# Reading side-chain swaps in a minibinder for SPC25

The target is the kinetochore protein SPC25 from fabids, possibly just one domain of it. The site combines several helices with neighboring strands and loops, and a 73-residue minibinder meets it with two helices. All structures and outcomes here are computed, with no affinity measurements behind them.

Target sequence: MASICDTDIPLQLKNIDAFFASYRNSLQSITATAIKTARSQSQLTDVKAKLREAEDELVKALAVKTRREAKRMALKDSIASVKERVEVMKTKIQRQRSKCEECASVVSQHRLVLAASEQKSSESNELKDEAQEAISWYNRILGFHVEGGHGVKFTFKNIDENNPNEEFCFTIRHEDDMYTLLNCEPSLKDIDKLIHELNKTNGLFKFVRTMRRKFQEAVTQGSSRLKLVMLQSSRPCQGERI

Starting binder, the first lead: MSSSEERAARLRRFKRILQAMERSMEKEFEEDEDGDPDSIIELLFWMLFYIFMLLYVEVELEEEEEEERRRRR

Co-folded model of the target and the binder:
């Protein structure tokens, strides 16, 4: 028992030294932890800065996406509008093509009737009356008349809206596969070129349509009105039409 | 030449012009295969007009030729 008490002072000194060593190790551990914490906070600051940059880029990207979405919706609405208009036009074209097919069938049928009419029949007077009625209707609608004589005379009305009954005409003759102009009232500036083109192409229908247009152009320039006025002023007043 | 023979000659010249017109319109119709439908309808309208003109002239020629034959007999 007494030897245990006599050895207690050296043991307590060792315990005190161990306590200070442990205390130093704890301070070193606390310092090491503080350094790790400071490093982690610096890393957190860097990550937060990168996050703010990413957030700013995301806001910019979202603004671009919103603007692109609005443009896409506007384009989608425009495409839908155009598609609707295309469908309406397709329906109209189909209707007109069906009418063209019906008219082509009617034209083909009348050509067969014309060929058959070359074989004389007792019904020729009925065909003549029907044809004459149709021609009269066309003359009124088209403002256009064709008559035979020394040559073939083409007469147009409704050229001048201010004088719808004023007549504009030309006369052509076709012999030996050649067209010649016999008369043109009023005179037209480029008629020789038009006759040359007619003889080159045999495009008589195009020539007739071109002549109508040229007479309309002449009215705009006023030359045909001057000629008509002179003709009317040169006619003395006839007795009253009673 | 008689007045009837001269009229028949004028009608034959008229018929030739109408036939040339019809051929010209036919050619334009074939070349305008994919053309505007309104233009095609107008062209067909003109073709019908000239077909009726040809029919009228053909009947007139038959009448003149038949009347000529009766006068000579």

## 1. Y50M

Binder Tyr50, on helix 2, grazes target Phe144, Val146 and Phe154. Can methionine stand in?

The swap is computed to be unfavorable, and the mutant has no reliable placement. A flexible chain may fill this aromatic neighborhood less well than a ring.

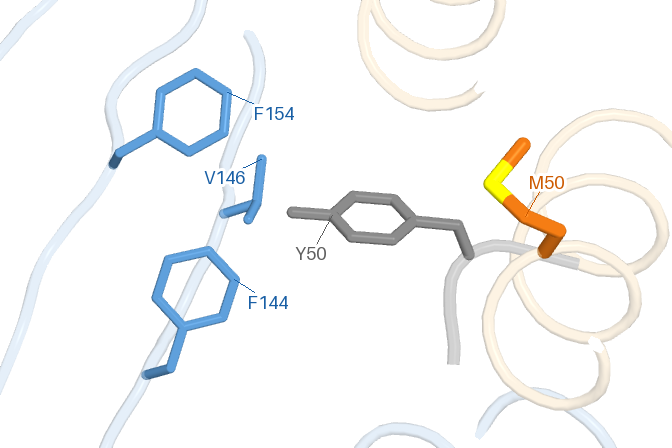
Y50M near Phe144, Val146 and Phe154, with the old side chain gray, the new one orange and target residues blue. In every panel, a dashed line is a polar contact in that particular model; the text goes by what most predictions agree on, which may be fewer bonds.

## 2. F49Y

Binder Phe49, on helix 2, rests against target Tyr138, Leu142 and Phe144. What does an added hydroxyl do?

It is predicted to destabilize the complex, leaving the binding geometry uncertain. Burying a polar group among these greasy side chains is probably costly.

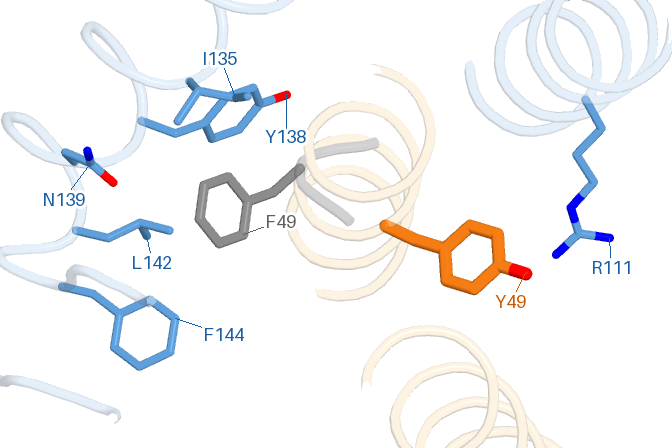
F49Y with target Tyr138, Leu142 and Phe144.

## 3. F49K

How does lysine fare in place of Phe49, against the same three target residues?

This mutant underperforms in silico and cannot be docked with confidence. Both replacements bring in polarity, suggesting that the patch prefers a wholly nonpolar partner.

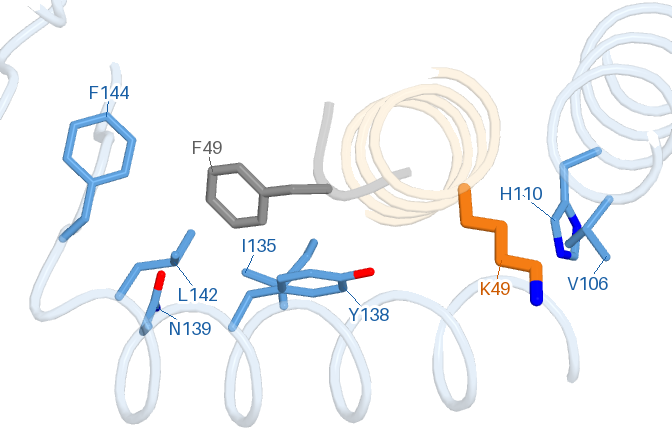
F49K with target Tyr138, Leu142 and Phe144.

## 4. I41F

Binder Ile41, on helix 2, leans on target Gln96. What happens with phenylalanine here?

The result is computed to be unfavorable, with no trustworthy pose. A rigid, bulky ring may be hard to accommodate beside the target helix.

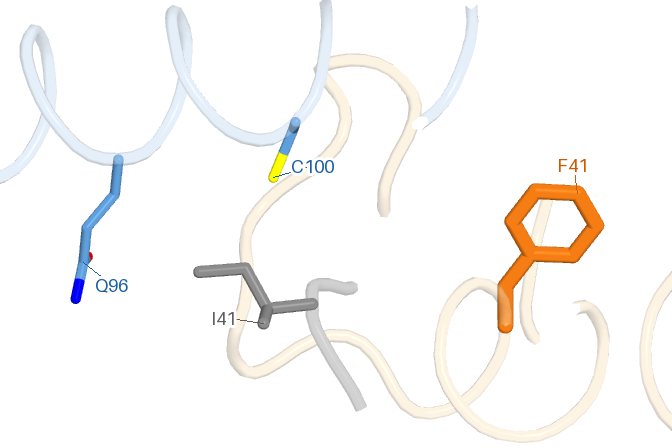
I41F beside target Gln96 and Cys100.

## 5. E62R

Binder Glu62, on helix 2, brushes target Ser117, Glu118, Lys120 and Ser124. What follows from reversing its charge?

E62R is predicted to stabilize the complex and becomes the current lead. Arg62 hydrogen-bonds to the backbone of target Ser117, while binder Ile17 gains contact with target Phe154 and Ile172. Arginine's reach and the removal of an acid near Glu118 may both help.

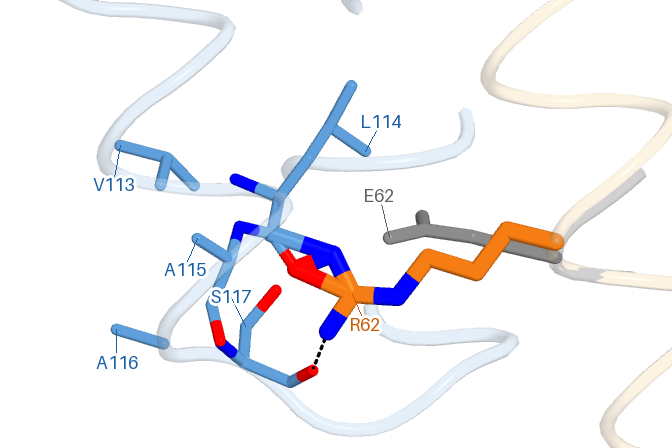
E62R beside target Leu114, Ala115 and Ser117.

## 6. V59I

In the current lead, Val59 on helix 2 sits against target Lys128. Does one more carbon matter?

The mutant outperforms in silico and takes over as lead. Ile59 keeps Lys128 and also reaches target Leu127, although binder Ser24 loses its packing against target Phe205. The longer branch probably fills spare hydrophobic space.

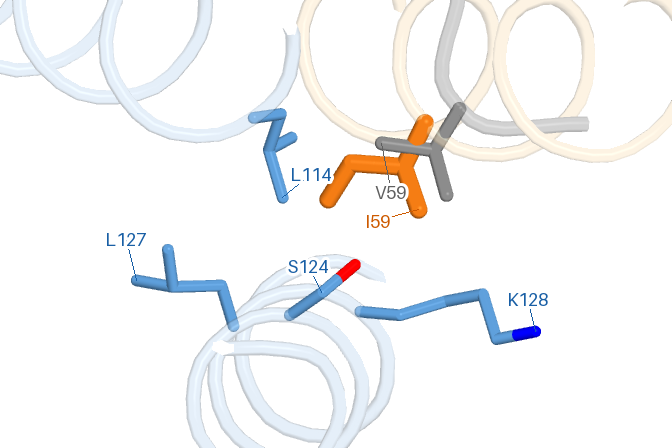
V59I among target Leu114, Ser124, Leu127 and Lys128.

## 7. Y56D and R62Q

Binder Tyr56, on helix 2, lies across target Lys128, Gln132 and Ile135, while Arg62 has no persistent partner in the current lead. How do aspartate and glutamine fare in their places?

Together they are predicted to destabilize the complex severely. Asp56 retains only Ile135, Gln62 skims target Arg111, and binder Arg13, Ile17 and Phe45 lose contacts. Removing tyrosine's broad surface is a plausible cause, but the two swaps cannot be separated.

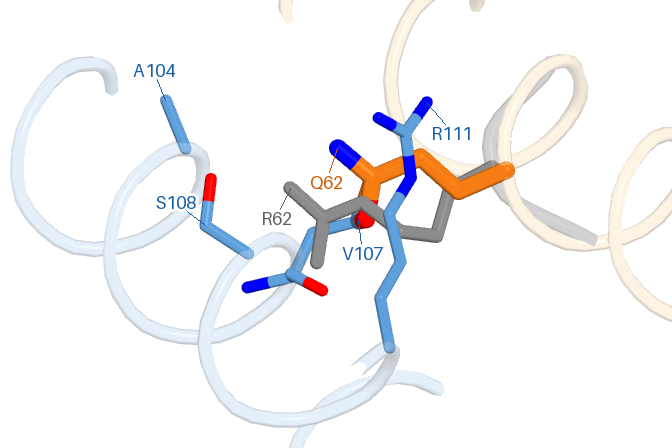
R62Q with target Val107, Ser108 and Arg111.

## 8. E28Q

Binder Glu28, on helix 1, forms a salt bridge with target Arg209. What if the acid becomes an amide?

The swap is computed to be strongly unfavorable, and no dependable pose emerges. Glutamine is nearly the same size, so the missing charge is the likely explanation.

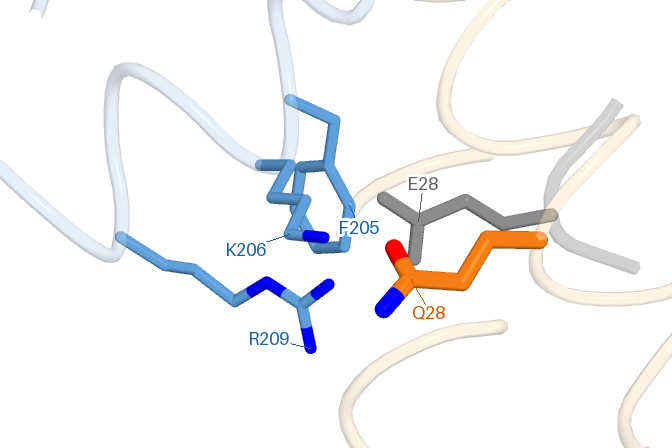
E28Q near target Phe205, Lys206 and Arg209.

## 9. R13L and F45L

On helix 1, binder Arg13 hydrogen-bonds to the backbone of target Gly149 and His150, close to the like-charged Arg173. On helix 2, Phe45 contacts target Trp137, Tyr138 and Leu142. How does leucine do at both positions?

The double mutant underperforms in silico. The binder shifts, Leu13 only grazes the loop, and Leu45 loses Trp137. Lost hydrogen bonds, lost aromatic surface or both may outweigh any relief from charge repulsion.

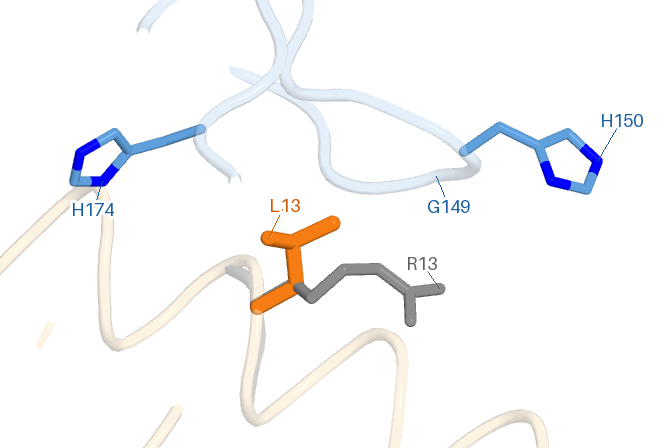
R13L near target Gly149, His150 and His174.

## 10. E58L

Binder Glu58, on helix 2, makes no consistent target contact in this comparison. What is the effect of leucine?

E58L is predicted to destabilize the complex greatly, and the binder's position becomes unclear. The contacts do not explain this result.

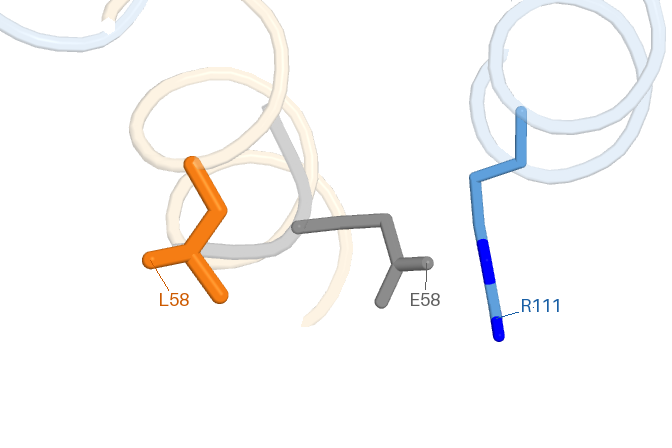
E58L near target Arg111.

## 11. I17K

Binder Ile17, on helix 1, nestles among target Val152, Phe154, Ile172, His174 and Tyr179. How is lysine received there?

It underperforms badly in silico, yielding no convincing arrangement of the two chains. This largely hydrophobic pocket probably cannot compensate for a buried charge.

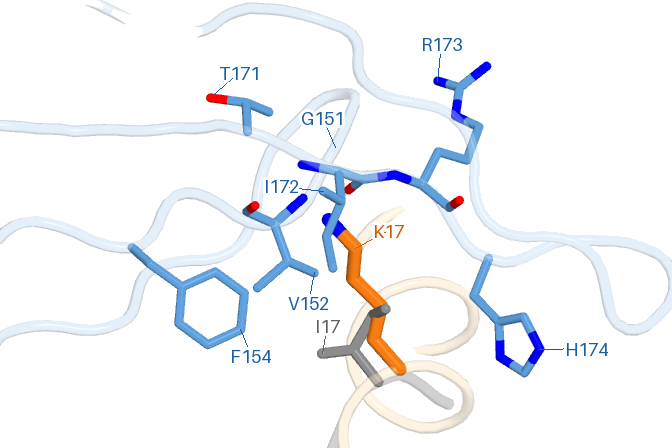
I17K with target Val152, Phe154, Ile172 and His174.

## 12. L48N and E63Q

On helix 2, binder Leu48 just reaches target Tyr138, and Glu63 forms a salt bridge with target Lys128. What do two amides bring?

The pair is computed to be favorable, making this mutant the current lead. Gln63 hydrogen-bonds to target Asn125 and Lys128, while Asn48 lightly touches target Cys103, Ala104, Val107 and Tyr138. Binder Arg16 gains a salt bridge to target Glu175, and Met21 loses target Val208. The new polar contacts may explain the gain, though neither swap is tested alone.

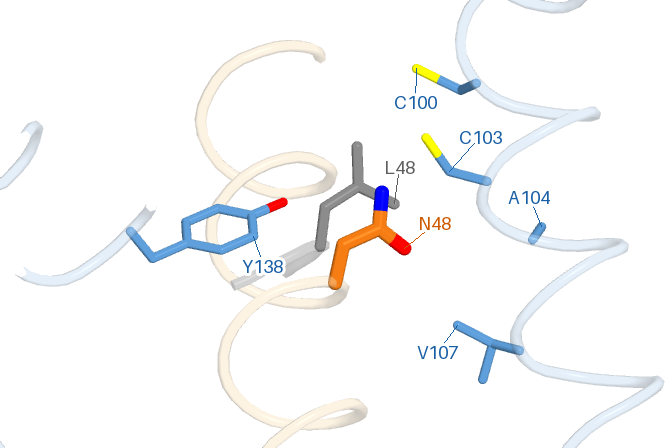
L48N near target Cys103, Ala104, Val107 and Tyr138.

## 13. I41M

Binder Ile41 still rests on target Gln96. How does methionine compare?

The computed outcome is about the same, so the lead is unchanged. Met41 has no lasting target contact, suggesting that the Gln96 contact matters little. A flexible chain may move aside where phenylalanine could not.

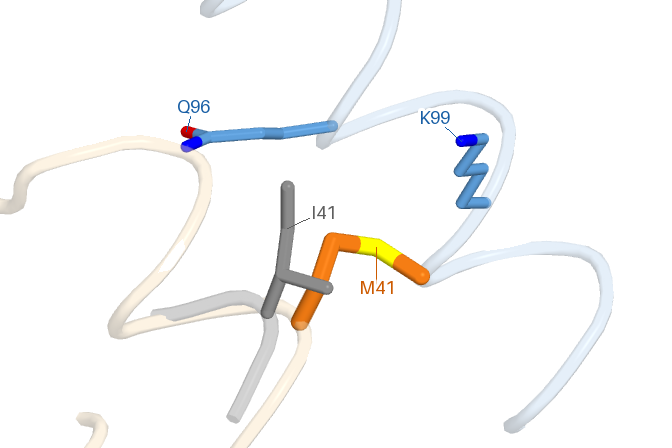
I41M beside target Gln96 and Lys99.

## 14. M25I

Binder Met25, on helix 1, lies against target Phe205. What changes with a branched side chain?

The mutant roughly matches the current lead in silico and is not kept. Ile25 holds the same contact, while binder Met21 regains target Val208 and Ser24 regains Phe205. Either hydrophobic shape seems adequate.

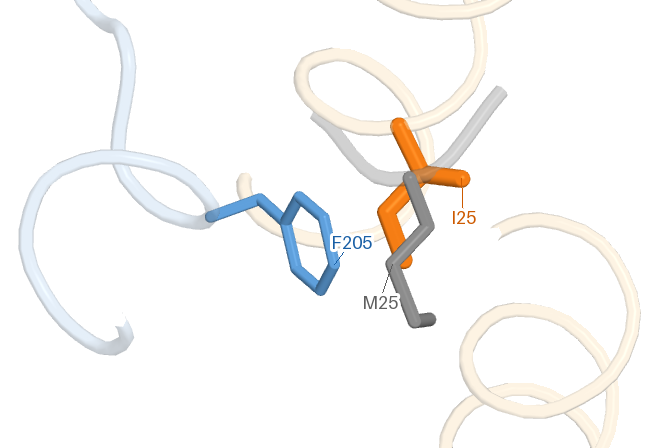
M25I against target Phe205.

## 15. W46Y and Y50F

On helix 2, binder Trp46 contacts target Leu142, Phe144 and Phe205, and Tyr50 now meets Phe205 too. How do tyrosine and phenylalanine perform in their places?

Predicted stability is essentially level, and the lead stays. Tyr46 keeps the same partners, while Phe50 settles against target Phe144 and Val146. Elsewhere, gains and losses are mixed. Retaining rings may preserve the packing, in keeping with the poorer result for Y50M.

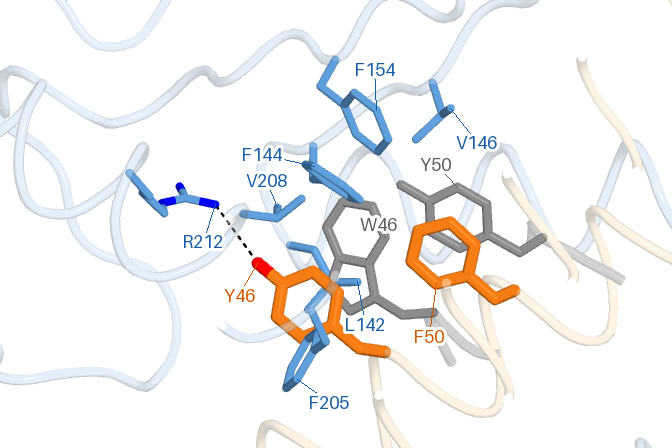
W46Y and Y50F with target Leu142, Phe144, Val146 and Phe205.

## 16. F52V and E60R

On helix 2, binder Phe52 covers target Ala131, Ala134 and Tyr138, and Glu60 pairs with target Lys128. What comes of shrinking one and reversing the other's charge?

The combination is computed to be roughly neutral and is not adopted. The binder shifts: Val52 touches target Ala131 and Ile135, Arg60 pairs with target Glu240, and binder Glu22 trades target Arg111 for Arg97. New contacts may offset lost ones, so neither swap is shown to be harmless in the original pose.

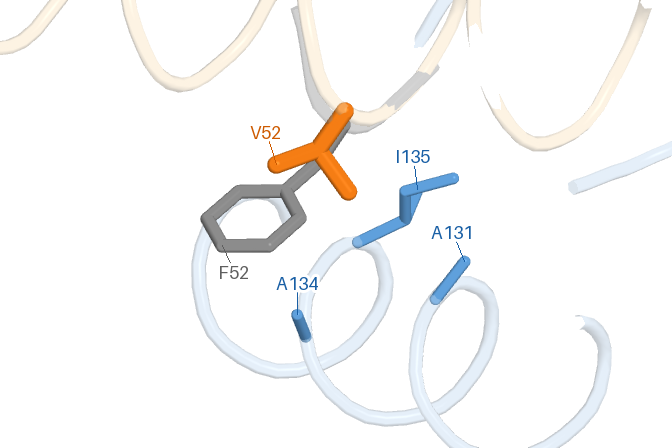
F52V with target Ala131, Ala134 and Ile135.

## What the predictions favor

The best design is mutant 12, carrying E62R, V59I, L48N and E63Q. It far outperforms the starting binder in silico, and its interface is modelled with confidence.

Final sequence: MSSSEERAARLRRFKRILQAMERSMEKEFEEDEDGDPDSIIELLFWMNFYIFMLLYVEIELRQEEEEERRRRR

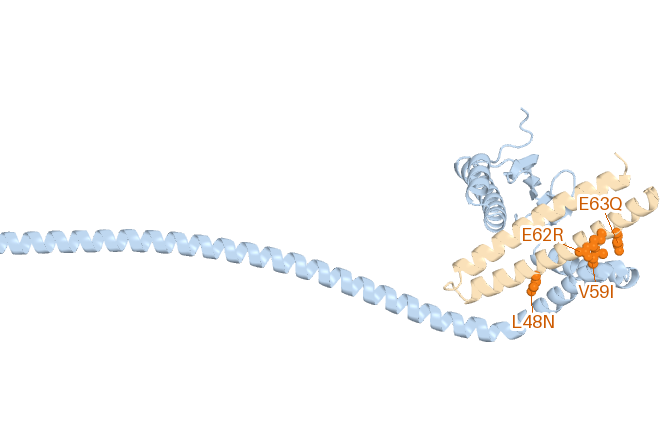
The final complex, with the target pale blue, the binder pale orange and side chains that differ from the start as orange spheres.

The predictions favor a hydrophobic core. Binder Ile17 fills the pocket around target Val152, Phe154 and Ile172, and Phe49 meets target Tyr138, Leu142 and Phe144. Aromatics suit binder positions 46 and 50, and either methionine or isoleucine at 25 covers target Phe205. Isoleucine is preferred to valine at 59, beside target Leu127. Phe45 and Tyr56 seem worth keeping, though they were changed only in paired swaps.

Around that core, the models favor an acid at binder position 28 for target Arg209, and arginine over glutamate at 62, although its contacts vary and it ends up bonded to the backbone of target Leu114. Asn48 and Gln63 are supported as a pair. The predictions argue against lysine at 17, polar groups at 49, a neutral amide at 28, phenylalanine at 41, methionine at 50 and leucine at 58.